Designing a small helical binder for a bacterial VOC domain

A binder at this site must cover greasy side chains while also accommodating the acidic groups and exposed backbone that lie among them. Burying a nonpolar surface generally pays, whereas taking a polar group out of water costs energy unless it finds a new partner. The target is a bacterial VOC domain-containing protein, and the site spans several strands and loops.

The target sequence is: MAEGRVLGIGGMFIRSSDPARLAAWYRDHLGIAATQSGQPTPDGEWVWMQDAGPTVFAAFQDTSDYWQADRQVMLNLRVEGLDVLVARLGAAGVEATHREEMEGVGRFARIMDCDGNPLELWEPG

The starting binder, a minibinder of 86 residues, is: QSDDEDVAEALRLVRQYLDNPGLMTEDMRDFGRRMGLSEDDFRVMAENFEIVRASFFVYRRLKKHDGLKQPAKDHIHELLDVLRAR

Predicted starting complex, target first:
Amino acid sequence: MAEGRVLGIGGMFIRSSDPARLAAWYRDHLGIAATQSGQPTPDGEWVWMQDAGPTVFAAFQDTSDYWQADRQVMLNLRVEGLDVLVARLGAAGVEATHREEMEGVGRFARIMDCDGNPLELWEPG
Amino acid sequence: QSDDEDVAEALRLVRQYLDNPGLMTEDMRDFGRRMGLSEDDFRVMAENFEIVRASFFVYRRLKKHDGLKQPAKDHIHELLDVLRAR
């Protein structure tokens, strides 16, 4: 009989006035198998199978300036090829609001999805 | 040296140890004397490098954006305690 324990994050659920548009945005720009309204992706997938790696779960004070105060959560996404990804996003009209390098840790870019939710892209380095 | 510089140096030295296990350079020994780290501490961090890197990412974000005052030395030792308890 298994011990009771948490294994990991099983999902990210986001409210949207237009869930189909939001899901398509994540699929089209980030390659995430995002679903909406009980529908699989156009390729028939129900779940995003992530590459293995560490996940940070951290609480910041409500006065923190790390992301905009009117959002409870900011999603950080592990990526590879950050420069290529940011260039492709920019060509599609998704501008990085800023970039950062953190020696030993990696490189970062900040974007917003089509609903104005902040996202941080992290290329571990 | 600032906390940010200490974290960056720790990551660089731990990666060097990961790349050549068992080899303690003078830079590693000097850093270890300053931070209270043994060769075994370097080994533990190297064996858990992805966790260490993610932990330092969060540490630096909390210092910059959330007012964390904890010195890098204390963070490193707390992380080592967690890693050894696994």

All structures and binding changes here are computed from a model of the interface, not measured. The binder meets the target mostly through its third helix, with some help from its first. Each variant makes one or more swaps in the binder and is compared with the parent sequence, meaning the best design so far.

The first variant changes alanine 54 to leucine in the third helix, where the alanine rests against target Pro54. Predicted binding is reduced. The leucine additionally reaches target Val56 and Trp122, but binder Phe57 loses contact with Trp122 and target Asn76. The larger side chain may gain its contacts at its neighbor's expense.

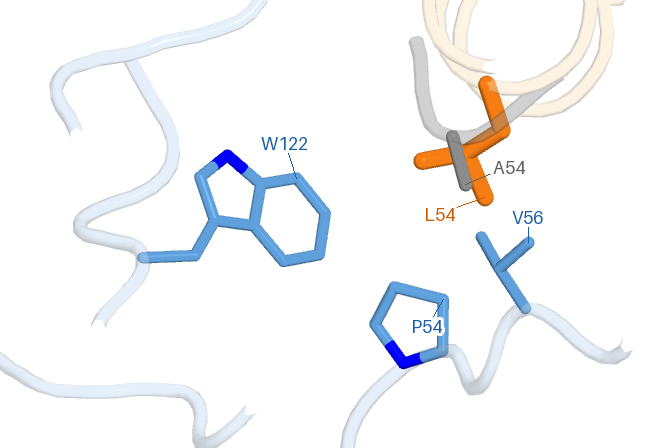
Alanine 54 to leucine beside target Pro54, Val56 and Trp122, with the old side chain gray, the new one orange and target residues blue. Only one of the repeated predictions is pictured each time, with dashes for its possible hydrogen bonds; the text goes by what most predictions agree on, which may be fewer bonds.

In the first helix, alanine 8 touches target Glu103. Changing alanine 8 to isoleucine leaves predicted binding essentially unchanged. Isoleucine meets the same glutamate and nothing else, so its extra carbon apparently finds no useful surface. The alanine stays.

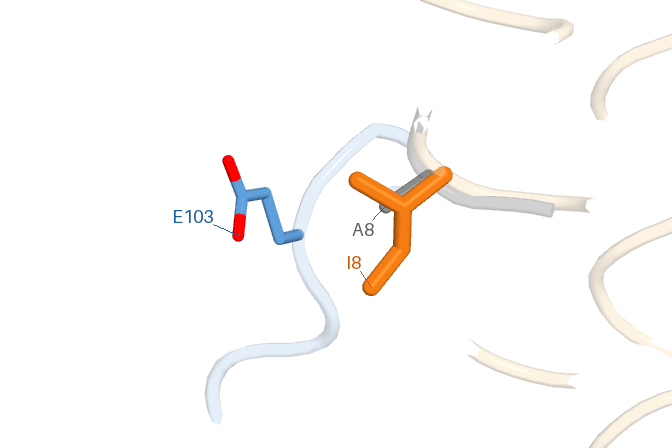
Alanine 8 to isoleucine beside target Glu103.

Another swap at this contact with target Glu103 is alanine 8 to methionine. The modelled interaction gets weaker. Methionine extends to target Met102, but binder Arg15 loses its hydrogen bond to the backbone of target Gly125, and some third-helix packing disappears. The longer chain may shift how the binder sits.

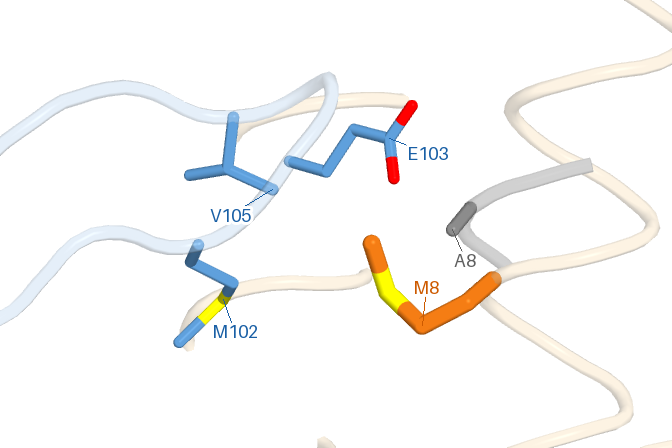
Alanine 8 to methionine beside target Met102, Glu103 and Val105.

Binder Arg61, in the third helix, forms salt bridges with target Glu100 and Glu120, lies against Phe60 and Tyr66, and hydrogen bonds to that tyrosine. Changing arginine 61 to aspartate is predicted to impair binding severely. No reliable bound arrangement emerges, plausibly because a short acid cannot replace those interactions and would repel the glutamates.

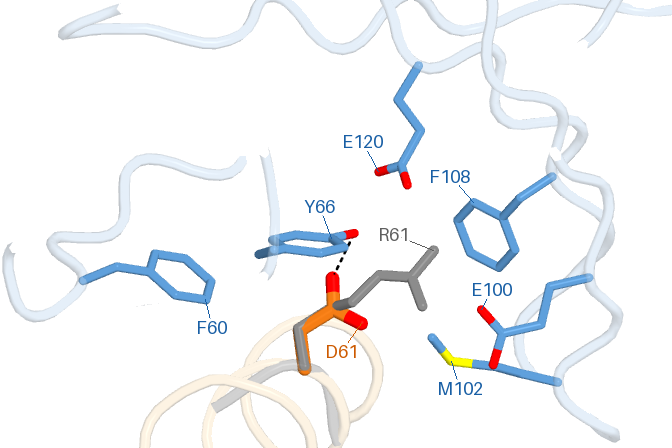
Arginine 61 to aspartate, with target Phe60, Tyr66, Glu100 and Glu120.

The next variant changes aspartate 66 to proline. This third-helix aspartate contacts target Phe60 and Gln61 and hydrogen bonds to the Gln61 backbone. The predicted effect is strongly negative, and the model cannot place the binder with confidence. Proline lacks the carboxylate, and its ring may also distort the helix.

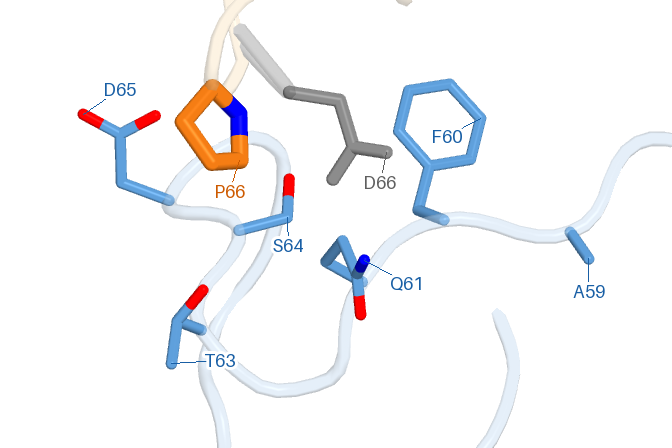
Aspartate 66 to proline, with target Phe60, Gln61 and Ser64.

Binder Phe57 nestles among target Val56, Asn76, Val105, Phe108 and Trp122. Swapping phenylalanine 57 to histidine is computed to be highly unfavorable. The binding geometry becomes uncertain. Histidine is also aromatic, but it is smaller and more polar, which probably suits this largely hydrophobic patch poorly.

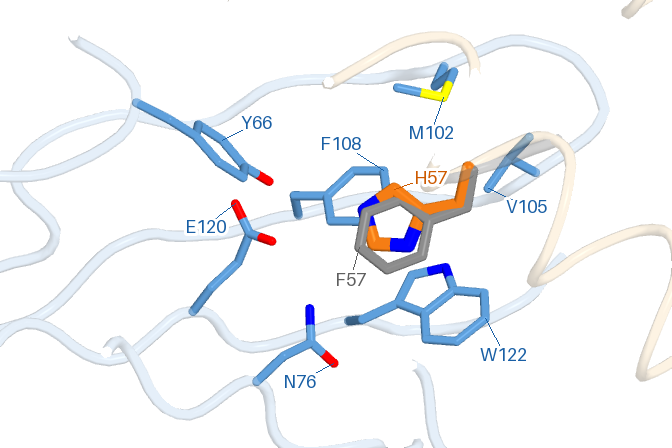
Phenylalanine 57 to histidine, with target Asn76, Val105, Phe108 and Trp122.

Further along the third helix, leucine 62 lies against target Phe60. With leucine 62 to lysine, predicted binding is improved. Lysine keeps that contact and adds a hydrogen bond to the backbone of target Ala59, while binder Asp66 gains one to target Ser64, though some packing at target Pro54 and Pro124 is lost. A hydrocarbon stem with a polar tip seems to suit an aromatic ring beside exposed backbone. This variant becomes the parent sequence.

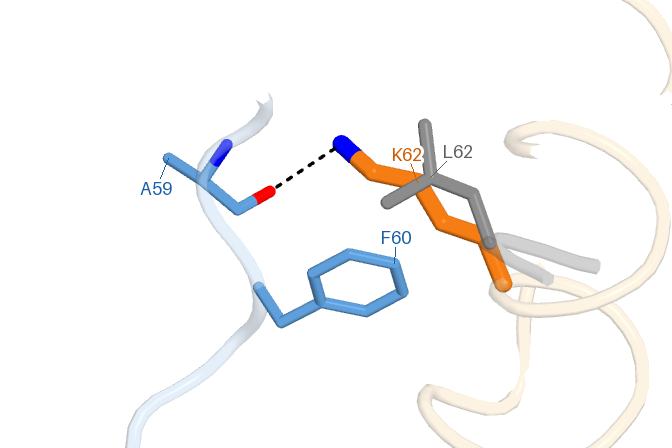
Leucine 62 to lysine beside target Ala59 and Phe60.

Three third-helix swaps now come together: arginine 53 to glutamine, phenylalanine 56 to isoleucine and arginine 60 to leucine. The arginines touch target Val105 and Met102, respectively, and the phenylalanine has no lasting target contact. The modelled interaction gets stronger. Gln53 hydrogen bonds to the backbone of target Gly104, Val105 and Gly125 and packs against Val105 and Trp122. Binder Leu60 keeps the Met102 contact, and binder Ile56 only grazes Val105. An amide, which both donates and accepts hydrogen bonds, is a natural partner for backbone, but no swap can be credited alone. All three enter the parent sequence.

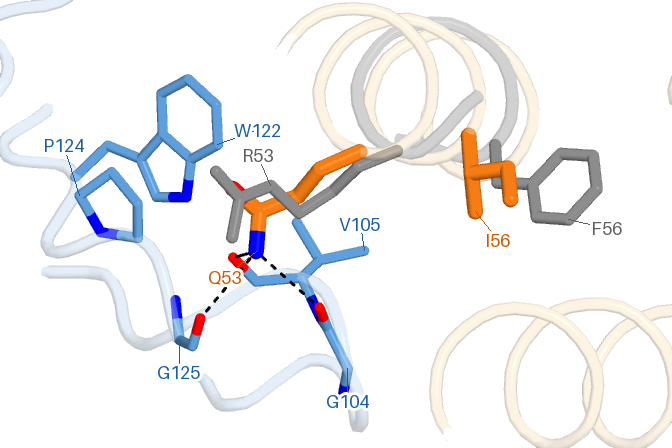
Arginine 53 to glutamine and phenylalanine 56 to isoleucine, with target Gly104, Val105, Trp122 and Gly125.

The following variant combines leucine 11 to tyrosine, glutamate 50 to isoleucine and glutamine 53 to glutamate. The first-helix leucine touches target Gly104 and Val105, the glutamate rests on target Pro54, and the glutamine makes its backbone hydrogen bonds. Predicted binding is sharply reduced. Binder Ile50 still meets Pro54, but Tyr11 loses Val105, and Glu53 retains only packing on target Trp122. A carboxylate cannot donate hydrogen bonds as an amide does, which may explain part of the loss.

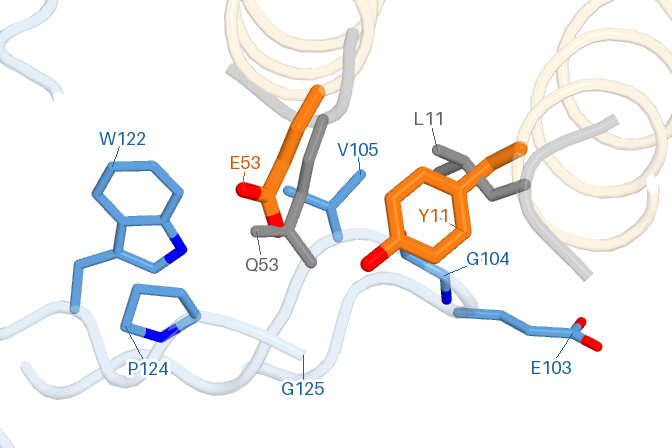
Glutamine 53 to glutamate and leucine 11 to tyrosine, with target Gly104, Val105, Trp122 and Gly125.

Next come glutamate 50 to tryptophan, alanine 54 to isoleucine and isoleucine 56 to arginine. The glutamate contacts target Pro54, while the alanine just brushes target Val56 and Trp122, and the isoleucine Val105. The combination is computed to be very unfavorable. Binder Trp50 stays on Pro54, Ile54 packs against target Pro54, Val56 and Trp122, and Arg56 finds no steady partner. Binder Gln53 loses its Trp122 contact and its bond to Val105. As with leucine, bulk at position 54 may displace a neighbor, although the other swaps could contribute.

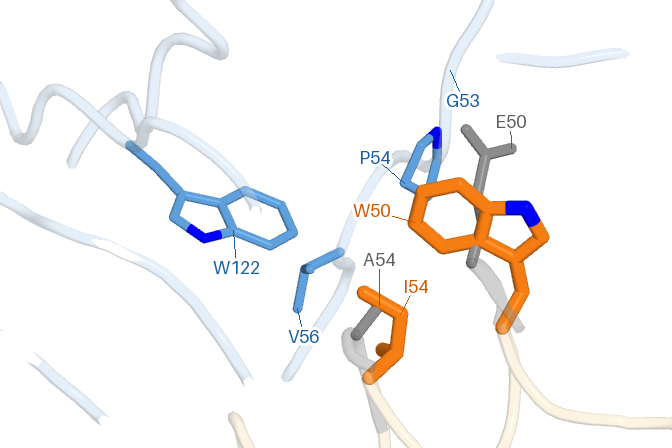
Alanine 54 to isoleucine and glutamate 50 to tryptophan, with target Pro54, Val56 and Trp122.

Another variant joins glutamine 53 to alanine, leucine 60 to phenylalanine and aspartate 66 to proline. The original residues engage the target's backbone around Gly104, its Met102, and its loop from Phe60 to Ser64, respectively. The predicted effect is strongly negative, with no dependable model of the complex. The proline alone had this effect in an earlier parent sequence, so little can be learned about the other swaps.

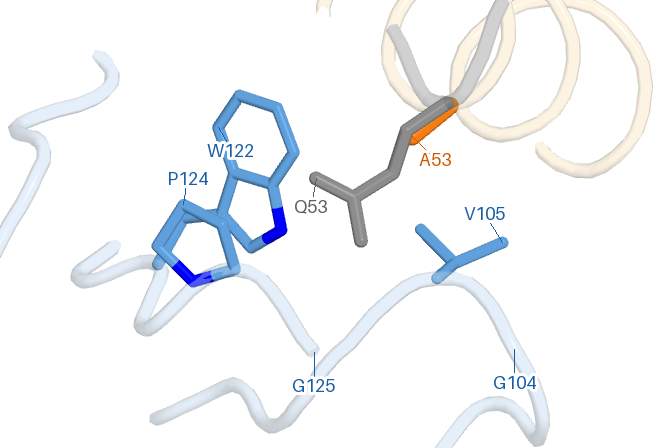
Glutamine 53 to alanine, with target Gly104, Val105, Trp122 and Gly125.

Binder His65, in the third helix, hydrogen bonds to target Asp65 and leans on Tyr66. Changing histidine 65 to arginine is predicted to impair binding. Arginine keeps the tyrosine contact and forms a salt bridge with Asp65, and its backbone bonds to target Ser64, while binder Asp66 loses its bond to that serine. These contacts do not clearly explain the decline, and an added salt bridge evidently guarantees no gain.

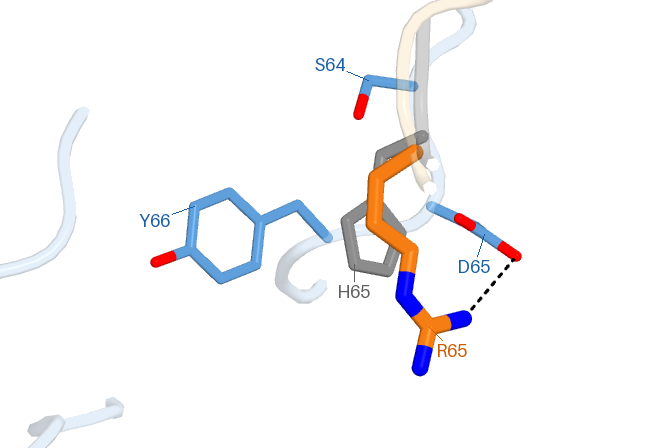
Histidine 65 to arginine beside target Ser64, Asp65 and Tyr66.

The next combination is glutamine 53 to valine, phenylalanine 57 to isoleucine and lysine 62 to phenylalanine. The glutamine and lysine both bond to target backbone, and the phenylalanine sits against target Val105, Phe108 and Trp122. The modelled interaction gets much weaker. Binder Ile57 keeps those partners and Phe62 covers target Ala58, Ala59 and Phe60, but Val53 scarcely reaches the target. The backbone hydrogen bonds from positions 53 and 62 vanish, and nonpolar contact probably cannot make up for them.

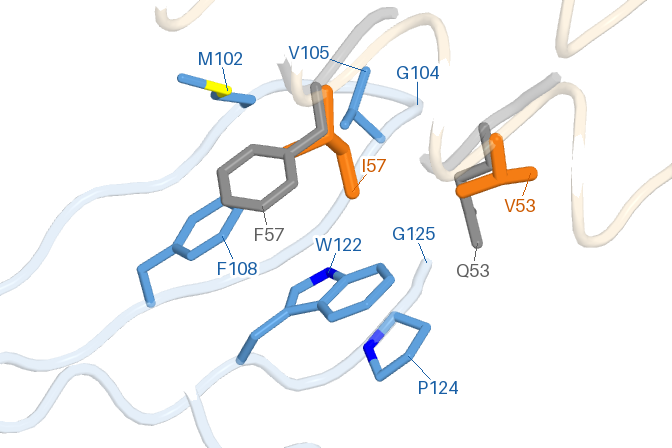
Phenylalanine 57 to isoleucine and glutamine 53 to valine, with target Val105, Phe108, Trp122 and Gly125.

Glutamate 50 to valine, phenylalanine 57 to tryptophan and arginine 61 to asparagine alter the residues facing target Pro54, the hydrophobic patch and the glutamate pair, respectively. Predicted binding is greatly reduced, and the binder has no convincing placement. Tryptophan may crowd the patch and asparagine cannot form salt bridges, but their effects are entangled here.

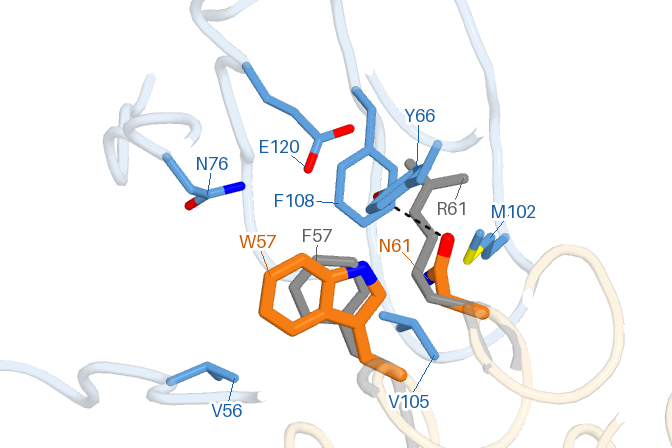
Phenylalanine 57 to tryptophan and arginine 61 to asparagine, with target Tyr66, Val105, Phe108 and Glu120.

Arginine 61 to asparagine is then made alone, at the residue that pairs with target Glu100 and Glu120 and touches Phe60, Tyr66 and Met102. It is computed to be strongly unfavorable. Asparagine still packs against Phe60 and Tyr66 but loses the salt bridges, the Met102 contact and the hydrogen bond to Tyr66. Together with the aspartate variant, this suggests that the position needs arginine's reach and positive charge.

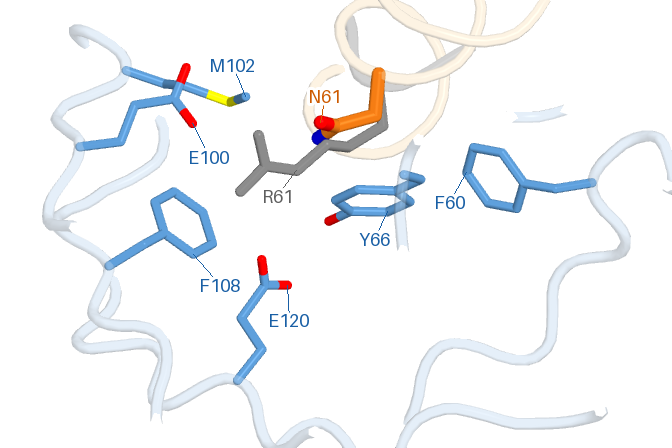
Arginine 61 to asparagine, with target Phe60, Tyr66, Glu100 and Glu120.

A helical turn away, binder Lys64 also forms a salt bridge with target Glu100. Changing lysine 64 to glutamine has a roughly neutral predicted effect. Glutamine hydrogen bonds to the same glutamate, so a polar partner appears sufficient here, perhaps because binder Arg61 already supplies a countercharge. The parent sequence keeps lysine.

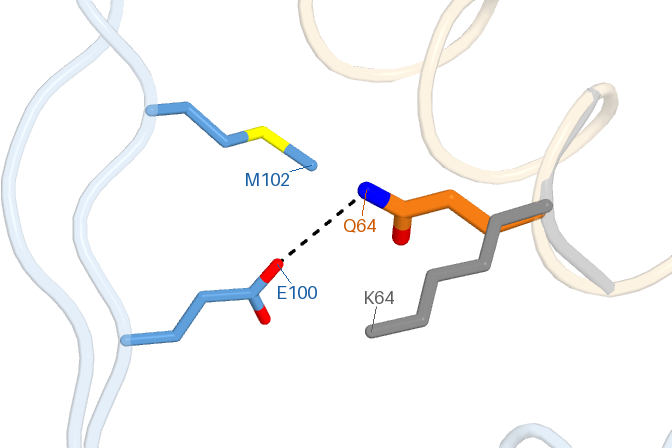
Lysine 64 to glutamine beside target Glu100 and Met102.

Another variant makes glutamate 50 to tyrosine, glutamine 53 to valine and lysine 62 to isoleucine, replacing a contact with target Pro54 and both residues that bond to backbone near target Gly104 and Ala59. These swaps are predicted to impair binding severely. Binder Tyr50 and Ile62 still pack on target Pro54 and Phe60, but Val53 makes only glancing contact. Again the lost backbone hydrogen bonds are a likely cause, even with binder Phe57 left intact.

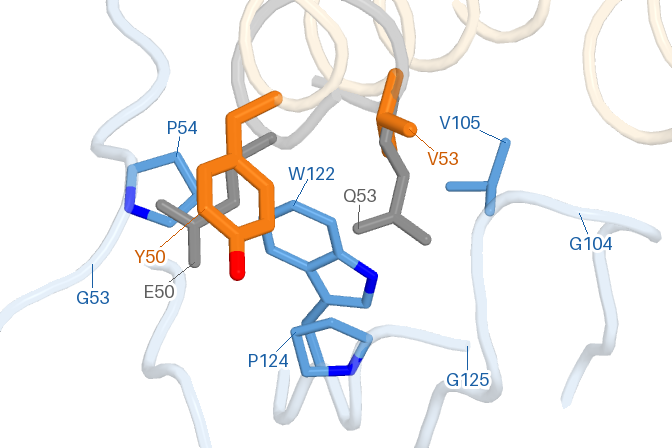
Glutamine 53 to valine and glutamate 50 to tyrosine, with target Pro54, Gly104, Val105 and Gly125.

Alanine 8 to methionine, leucine 60 to glutamate and histidine 65 to asparagine replace residues touching target Glu103, Met102, and Asp65 with Tyr66, respectively. The modelled interaction gets far weaker. The new residues retain those partners, but binder Val58 leaves target Ala58 and binder Asp66 loses its bond to target Ser64. The methionine was already unfavorable alone, and an acid against Met102, on an already acidic surface, may add to the cost.

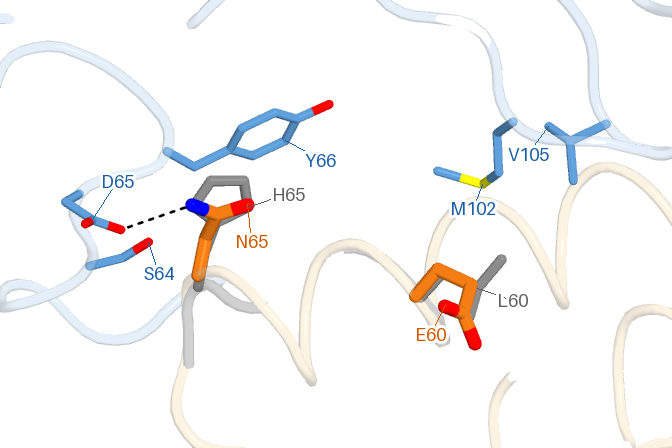
Histidine 65 to asparagine and leucine 60 to glutamate, with target Ser64, Asp65, Tyr66 and Met102.

The best design overall carries leucine 62 to lysine, arginine 53 to glutamine, phenylalanine 56 to isoleucine and arginine 60 to leucine. Its predicted binding is greatly improved over the start, and its interface is modelled with confidence.

Its sequence is: QSDDEDVAEALRLVRQYLDNPGLMTEDMRDFGRRMGLSEDDFRVMAENFEIVQASIFVYLRKKKHDGLKQPAKDHIHELLDVLRAR

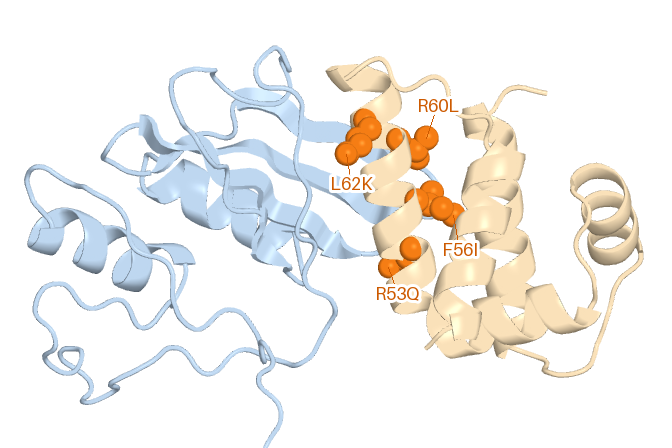
The whole final complex, with the target pale blue, the binder pale orange and side chains that differ from the start as orange spheres.

The predictions favor a binder whose third helix places Phe57 against target Val105, Phe108 and Trp122, and the long, positive Arg61 against target Glu100 and Glu120. Around these, they favor side chains that hydrogen bond to target backbone: Lys62 to Ala59, Asp66 to Gln61, and Gln53 to Gly104, Val105 and Gly125, although the glutamine was never tested alone. Binder Leu60 fits against target Met102 and His65 is preferred to arginine, while position 64 accepts lysine or glutamine and position 8 alanine or isoleucine.

The predictions argue against bulk at binder position 54, methionine at 8, histidine at 57, short acidic or neutral residues at 61, and proline at 66. From combined swaps, they also caution against trading backbone hydrogen bonds for nonpolar packing.